Mutations in an antibody Fv designed against a BrnT family toxin

The target is a BrnT family toxin from Alphaproteobacteria.

Target sequence: MDIEFDPAKDVANVAKHGLSLADAAEFDLSTAVVLVDDRFDYRETRYRAFGLVGGEARCLVFAVRGATIRAISYRRAHRKEIRRHGL

Starting Fv, numbered sequentially along each chain: VH: QVQLVQSGAEVRKPGASVTVSCKTSGYTFTDYKIVWVRQAPGQGLEWMGVINPDSGKTYFAQKFKGRVTLTRDTSTSTVFMELSSLRSDDTAIYYCARTQIISGSIYQLTPFEFWGQGTLVTVSS VL: DIVMTQSPLSLPVTPGEAASISCRSSQSVEDSSGAYLLDWYLQKPGQSPQLLIYLNFLRHTGVPHRFSGSGSGTEFTLKISRVEAEDVGVYYCMQSLSPPTFGQGTKVEIK

Predicted structure:
Amino acid sequence: MDIEFDPAKDVANVAKHGLSLADAAEFDLSTAVVLVDDRFDYRETRYRAFGLVGGEARCLVFAVRGATIRAISYRRAHRKEIRRHGL
Amino acid sequence: QVQLVQSGAEVRKPGASVTVSCKTSGYTFTDYKIVWVRQAPGQGLEWMGVINPDSGKTYFAQKFKGRVTLTRDTSTSTVFMELSSLRSDDTAIYYCARTQIISGSIYQLTPFEFWGQGTLVTVSS
Amino acid sequence: DIVMTQSPLSLPVTPGEAASISCRSSQSVEDSSGAYLLDWYLQKPGQSPQLLIYLNFLRHTGVPHRFSGSGSGTEFTLKISRVEAEDVGVYYCMQSLSPPTFGQGTKVEIK
Repeated sequence: MDIEFDPAKDVANVAKHGLSLADAAEFDLSTAVVLVDDRFDYRETRYRAFGLVGGEARCLVFAVRGATIRAISYRRAHRKEIRRHGL
Repeated sequence: QVQLVQSGAEVRKPGASVTVSCKTSGYTFTDYKIVWVRQAPGQGLEWMGVINPDSGKTYFAQKFKGRVTLTRDTSTSTVFMELSSLRSDDTAIYYCARTQIISGSIYQLTPFEFWGQGTLVTVSS
Repeated sequence: DIVMTQSPLSLPVTPGEAASISCRSSQSVEDSSGAYLLDWYLQKPGQSPQLLIYLNFLRHTGVPHRFSGSGSGTEFTLKISRVEAEDVGVYYCMQSLSPPTFGQGTKVEIK
């Protein structure tokens, strides 16, 4: 799976969540619940994926360009999200 | 488990109407749109329309406009497809399928993740 | 309406062989973000269609990795790296940039 990300956003993501956007490559979208992310008026369509990595629930926010996934944020899923999406 | 369970096979004469139900379970009914797709015997797939079960808003393929009605009952988590003025070439298997609700767009319907088992509607004189 | 054209319409294969199915759109299926709104579905004999690939290349939950989607512009390809007996059925591409339209289907069968 081809992953790209903004290095500045990666630094911010590590600082905020303790996870690198590069680590999004470990996230298997074929085992995840994928939703359109409509929480904000983004200039591009964004998606949220909720899934397990090593038994831990994670949330990946990403955009798609061509055949490349652009990772935007990567964090642990909140308890409410785990319950809502059956993780 | 997400499930879409459709009503049973129907036989009608030309000029009649038919209603097919699609009962959903295993998820929050109002979070996802329901589309209808049909398949004539030995033929491919043809999208008919979509309903947003939260708002009740609908959109139809031009071919079916004026003949198809989509409604829902949120208390039973069920969608209904009515096709009127039936013709023999309406003989087909009718499927409901769940798709995502995409904010601000009624047209961008992807993907069709879960499908009902299909309902055969036969129109014969 | 965007017309989706598949080739071949019939594809006999030997188990373990690779298979490739083409889908061409009459106009762009790219959204404003650069994503291709192009899905692949499999209808096994006597079954409802099932989702394989969405957004051109993303595998749906539980779909084996032998299935892959690719393409750009108006030309898209579904590949099956090693066909298994359970892969027989009719494959459809579908675009959803505008009101959804399907390709004609490609019947994959064991010879």

All structures and binding changes are computational predictions, unconfirmed by measurement.

(1) In the starting design, the initial reference, VL S33 (CDR-L1) contacts target E44 and hydrogen-bonds to the T45 backbone, while VL F57 (CDR-L2) rests on target V64, A67 and I69. Carrying VL S33I+F57E, the binder is predicted to bind far worse. No reliable pose emerges. Losing a hydroxyl and placing a charge on a nonpolar patch could both contribute.

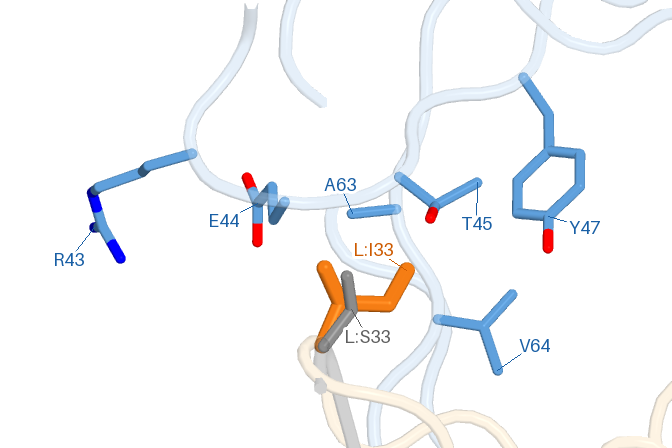
VL S33I overlaid on the reference pose near target E44 and T45, with the old side chain gray, the new one orange and target residues blue. Throughout, dashed lines are the polar contacts of just the one model drawn; the description keeps to bonds found in a majority of the models.

(2) VH Q100Y+S103Y alters CDR-H3, where Q100 hydrogen-bonds to the backbone of target V34 and V36 and contacts L35, and S103 grazes target D38. The variant shows poorer predicted binding. Its placement is uncertain, but tyrosine probably cannot reproduce the amide's bonds to the strand.

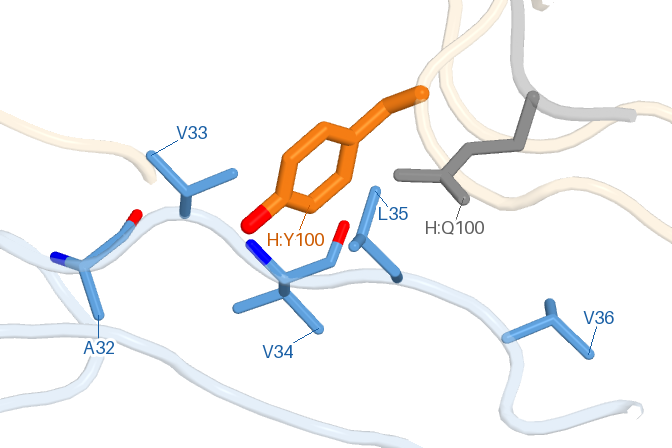
VH Q100Y overlaid on the reference pose beside target V34, L35 and V36.

(3) VH D31F+Y32E replaces two CDR-H1 residues: D31 forms a salt bridge with target R84, and Y32 lies against target L35. Predicted affinity falls sharply, with no dependable pose. The pair plausibly mismatches both sites, offering a ring to arginine and a charge to leucine.

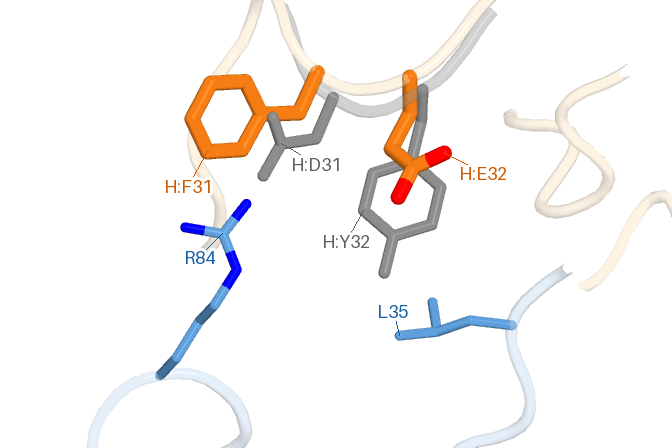
VH D31F+Y32E overlaid on the reference pose near target L35 and R84.

(4) VL S33E+Y36S changes the serine beside target E44 and T45 and a tyrosine covering target G66. With these mutations, the binder is expected to bind worse than the reference. The pose is unresolved; repulsion from E44 and loss of the ring are both possible causes.

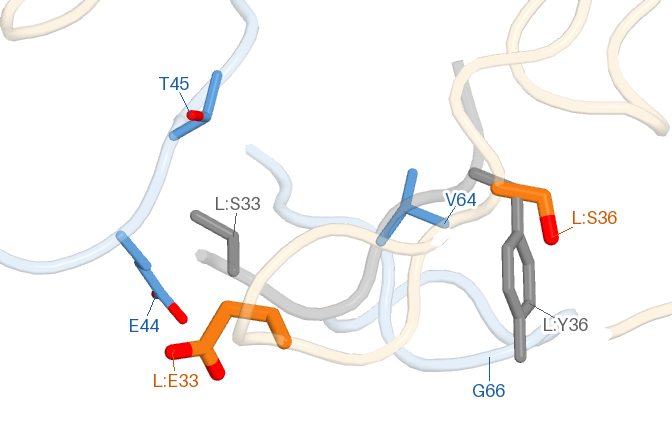
VL S33E+Y36S with target E44, T45 and G66.

(5) VL D31E lengthens a CDR-L1 side chain that only brushes target T45. The variant shows essentially unchanged predicted binding and is not retained. Glutamate stays equally peripheral, and the accompanying loss of VH Y32 packing on target L35 has little apparent cost.

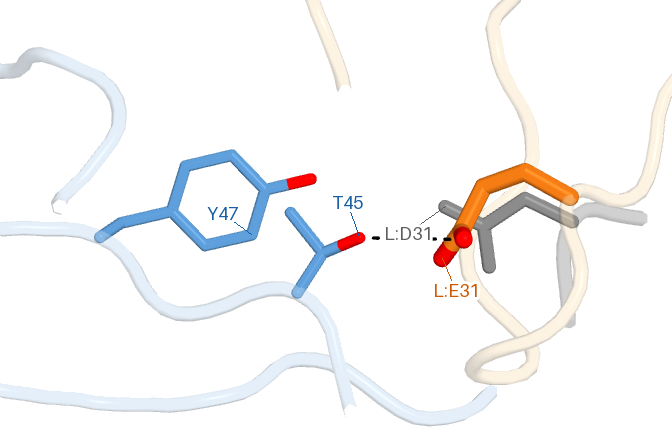
VL D31E with target T45 and Y47.

(6) VL L55P+N56I alters CDR-L2, where L55 leans on target Y47 and N56 has no stable partner. Computed affinity drops steeply. No convincing complex forms in the model, perhaps because proline distorts the loop and sacrifices the leucine contact.

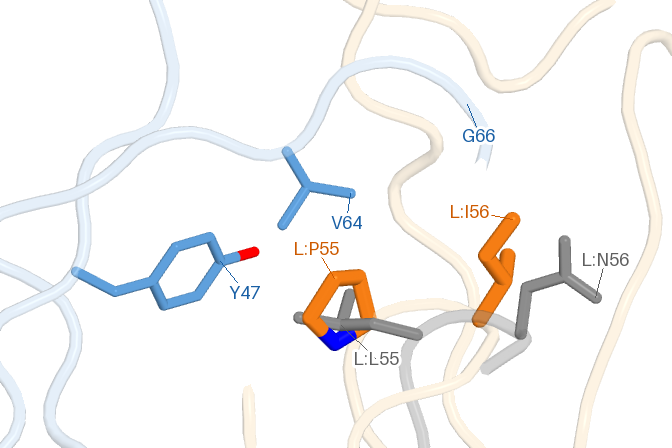
VL L55P+N56I with target Y47, V64 and G66.

(7) VL G34D+F57Y changes a glycine whose backbone hydrogen-bonds to that of target G66, and the ring on target V64, A67 and I69. Carrying both, the binder is predicted to bind much worse. The pose is again uncertain. Either a side chain at the close backbone contact or a hydroxyl on the nonpolar patch may be responsible.

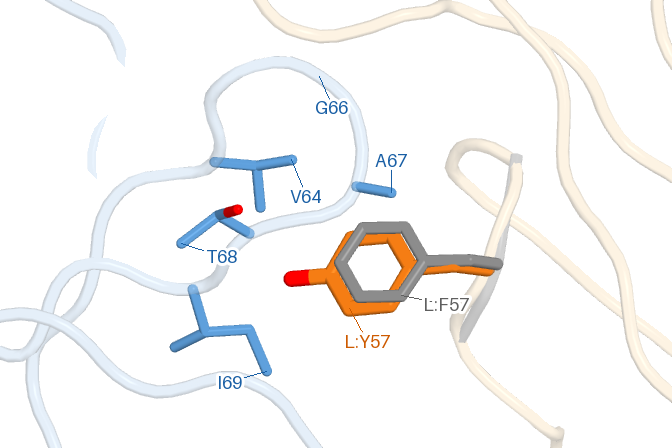
VL F57Y overlaid on the reference pose near target V64, A67 and I69.

(8) VH S103F enlarges the CDR-H3 serine that grazes target D38. The variant shows far poorer predicted binding and no reliable pose. This single mutation suggests that the site tolerates a ring badly despite its sparse contacts, so S103Y may have contributed in candidate 2.

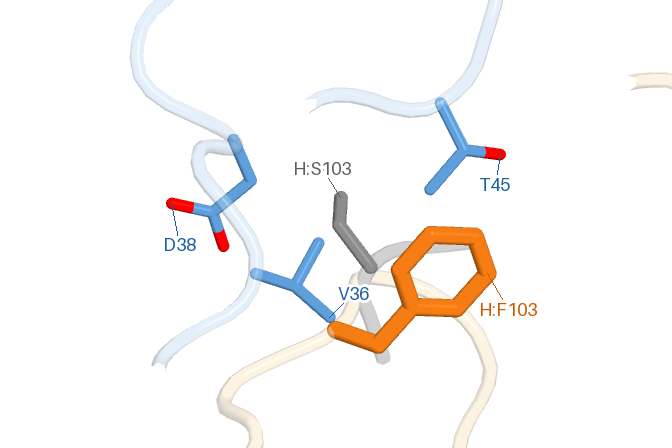
VH S103F with target V36, D38 and T45.

(9) VL R59L replaces a CDR-L2 arginine in marginal contact with target L29 and S30. Predicted affinity rises, and this becomes the reference. Leucine settles against S30, and framework VL H65 gains a hydrogen bond to it. A compact, uncharged residue seems to suit this helix, although VH D31 and Y32 lose their contacts with target R84 and L35 in this model.

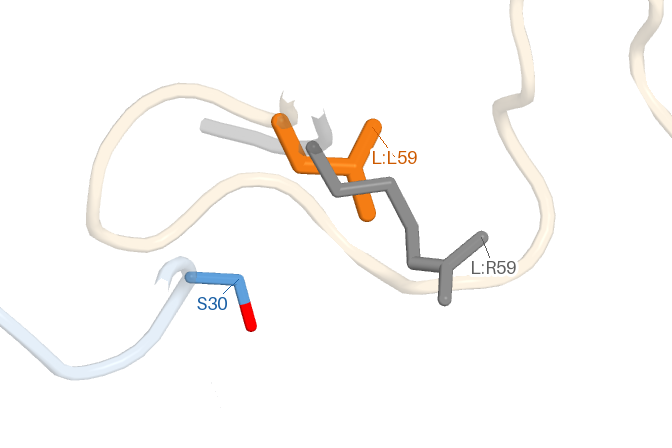
VL R59L with target S30.

(10) VH I102H + VL N56L changes a CDR-H3 isoleucine resting on target T45 and an asparagine without a stable partner. With this pair, the binder is predicted to bind far better, making it the reference. H102 keeps the packing, bonds to T45 through a backbone group and hydrogen-bonds to target Y47. L56 reaches target A67, and VL L58 packs against target I69. Polar pairing and added nonpolar contact probably both help, but their shares cannot be separated.

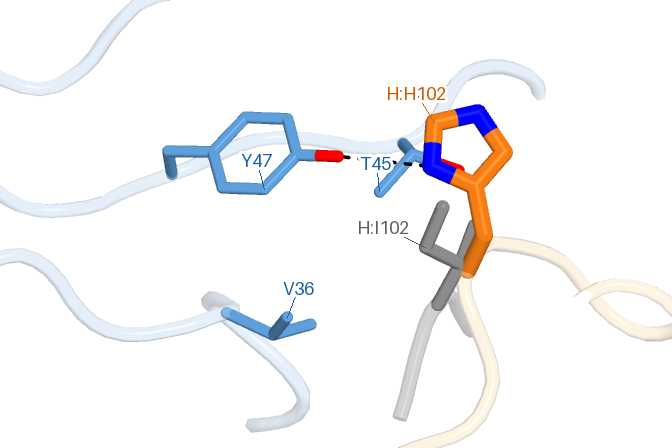
VH I102H with target V36, T45 and Y47.

(11) VH S55D+P111L changes residues in CDR-H2 and CDR-H3, neither of which consistently touches the target. The variant shows better predicted binding and becomes the reference. D55 still has no partner, L111 lightly touches target V34 and Y47, and framework VL Y54 now contacts V34. Closer packing there may help, though these small changes explain the gain only partly.

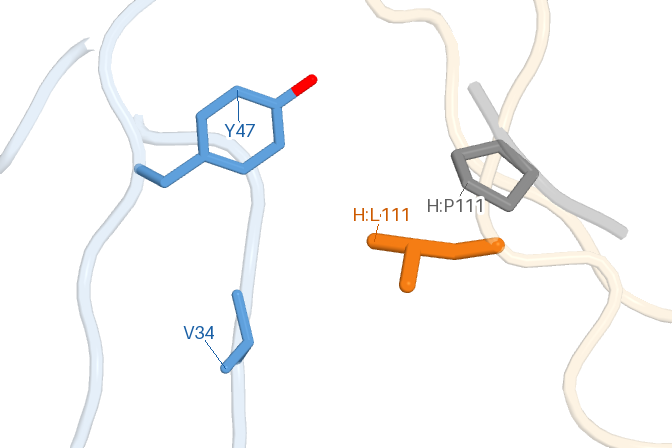
VH P111L with target V34 and Y47.

(12) VH Y32F + VL T61R changes a tyrosine that now only skims target L35 and a CDR-L2 threonine bonded to the target A32 backbone. Computed affinity increases, and both mutations are kept. F32 packs against L35, while R61 hydrogen-bonds to the target T31 backbone and lies along T31, A32 and V33. Phenylalanine likely suits the leucine, and arginine offers a long packing surface with a polar tip.

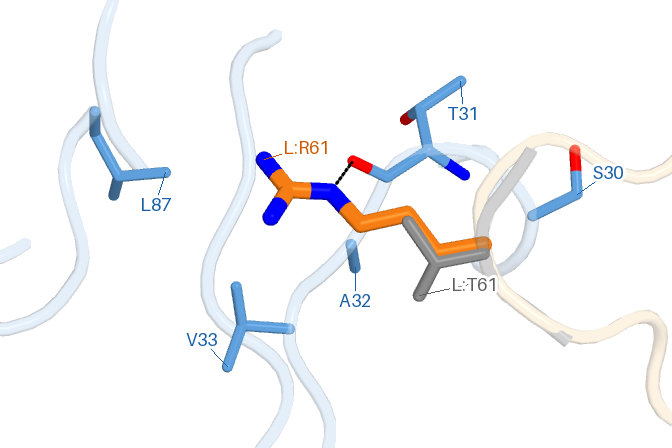
VL T61R with target T31, A32 and V33.

(13) VL F57Y+R61G alters the ring covering target V64, A67, T68 and I69 and the newly introduced arginine. Carrying these, the binder is expected to bind far worse. Y57 shifts to target M1, G66 and A67, G61 scarcely reaches the target, and VL S33, A35 and L56 lose packing contacts. Weakening two CDR-L2 anchors probably outweighs the few contacts gained.

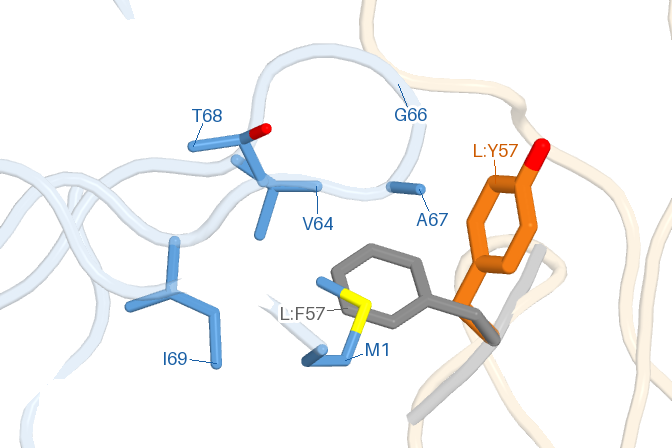
VL F57Y with target M1, V64, G66, A67 and I69.

(14) VL S33R+G34Y changes the serine, which now contacts target E44 and makes a backbone hydrogen bond with R65, and the glycine paired with target G66. The variant shows much poorer predicted binding. Y34 keeps the backbone bond and meets R65, but R33 merely grazes target R43. The pose shifts, and VH Q100 and H102 lose bonds to target V36 and T45, suggesting that bulk here displaces CDR-H3.

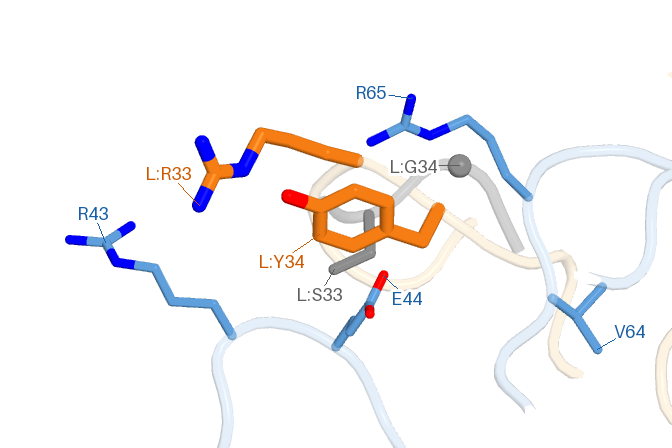
VL S33R+G34Y with target R43, E44 and R65.

(15) VL S33V+L58F changes the same serine and a CDR-L2 leucine seated on target F62 and I69. Predicted affinity decreases markedly. V33 retains E44 but loses the R65 bond. F58 leaves F62 for target V64, A67 and I69, while VL F57 loses V64, VL L56 loses A67, and the VH D31 salt bridge, present again in the reference, breaks. The larger ring may crowd its neighbors.

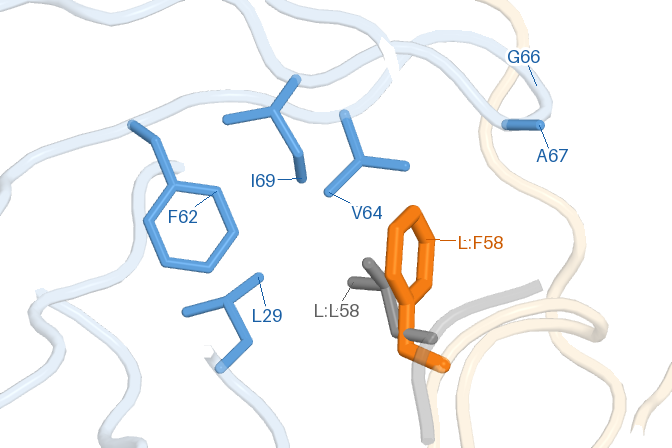
VL L58F with target F62, V64, A67 and I69.

(16) VH H102V+S103T replaces the histidine that packs and hydrogen-bonds with target T45 and Y47, and a serine now skimming T45. With these mutations, the binder is predicted to bind worse. Both new residues contact T45, and the backbone bond survives, but position 102 loses Y47 and VL S33 loses target E44. Valine's inability to hydrogen-bond to Y47 is a likely factor.

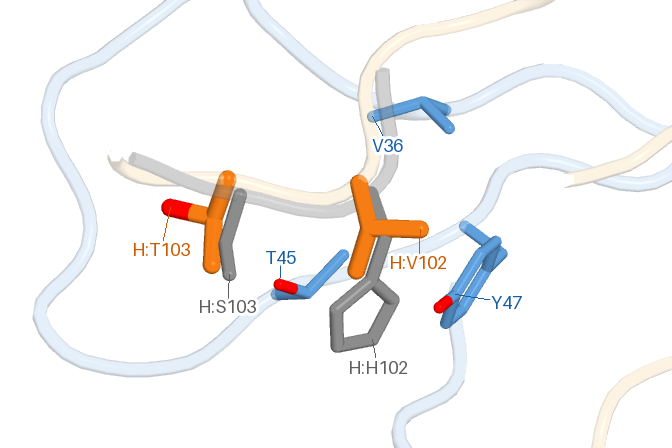
VH H102V+S103T with target T45 and Y47.

(17) VL G34R+Y54G changes the glycine paired with target G66 and the framework tyrosine on target V34. The variant shows far poorer predicted binding. R34 preserves the backbone bond, but G54 has no stable contact, and VH Q100 loses target L35 and V36. VH I101 and Q108 gain contacts with target V36 and T45, suggesting a less favorable seating of CDR-H3.

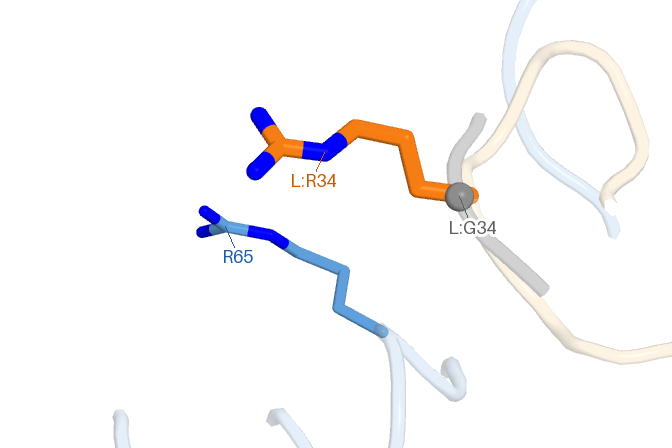
VL G34R with target R65.

(18) VL L55K+L56P replaces leucines resting on target Y47 and A67. Computed affinity falls substantially. K55 hydrogen-bonds to Y47 and contacts target V64, but P56 disengages, and VH H102, VL A35 and VL Y54 lose packing on target Y47, V64 and V34, respectively. The new bond apparently cannot offset the disrupted nonpolar surface.

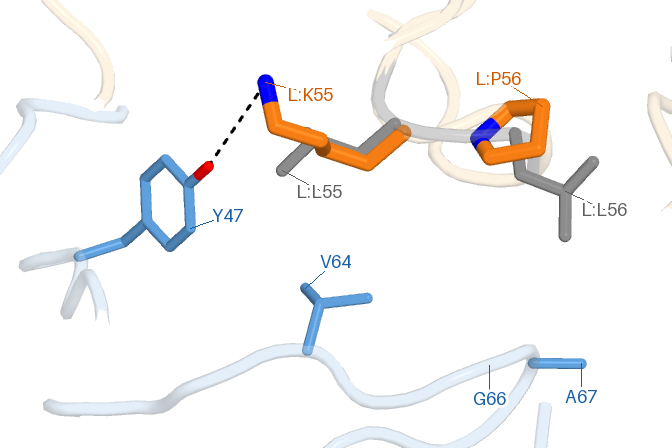
VL L55K+L56P with target Y47, V64 and A67.

The best design is candidate 12, carrying VH Y32F+S55D+I102H+P111L and VL N56L+R59L+T61R. It has a confidently modelled interface and is predicted to bind far better than the starting design.

Final Fv: VH: QVQLVQSGAEVRKPGASVTVSCKTSGYTFTDFKIVWVRQAPGQGLEWMGVINPDDGKTYFAQKFKGRVTLTRDTSTSTVFMELSSLRSDDTAIYYCARTQIHSGSIYQLTLFEFWGQGTLVTVSS VL: DIVMTQSPLSLPVTPGEAASISCRSSQSVEDSSGAYLLDWYLQKPGQSPQLLIYLLFLLHRGVPHRFSGSGSGTEFTLKISRVEAEDVGVYYCMQSLSPPTFGQGTKVEIK

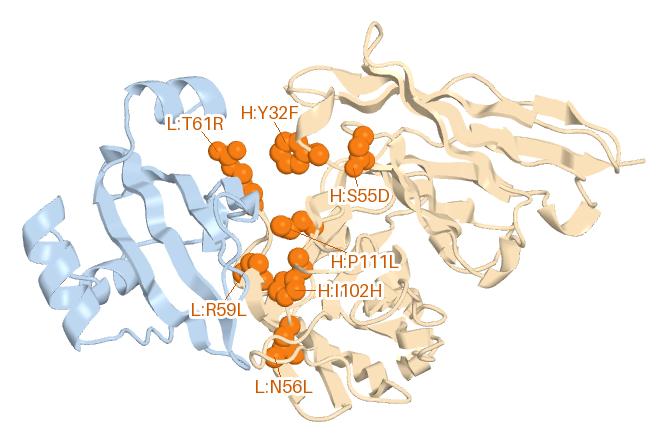
The final complex, with the target pale blue, the binder pale orange and side chains differing from the start as orange spheres.

The predictions favor nonpolar coverage of the target's strands, flanked by hydrogen bonds. Target Y47, F62, V64, A67 and I69 are well served by VL L55, L56, F57 and L58, and target V34 and L35 by the rings of VL Y54 and VH F32. The favored polar partners are VH Q100 for the target V34 and V36 backbone, VH H102 for target T45 and Y47, and VH D31 for target R84, although that salt bridge comes and goes. Along target S30 to V33, the models favor leucine at VL 59 and arginine at VL 61.

They disfavor enlarging VL S33, VL G34 or VH S103, adding charge or proline to the nonpolar stretch of CDR-L2, and stripping the side chains from VL Y54 or R61. Most of these preferences are inferred from paired mutations; only the gain from VL R59L, the penalty for VH S103F and the neutrality of VL D31E are isolated.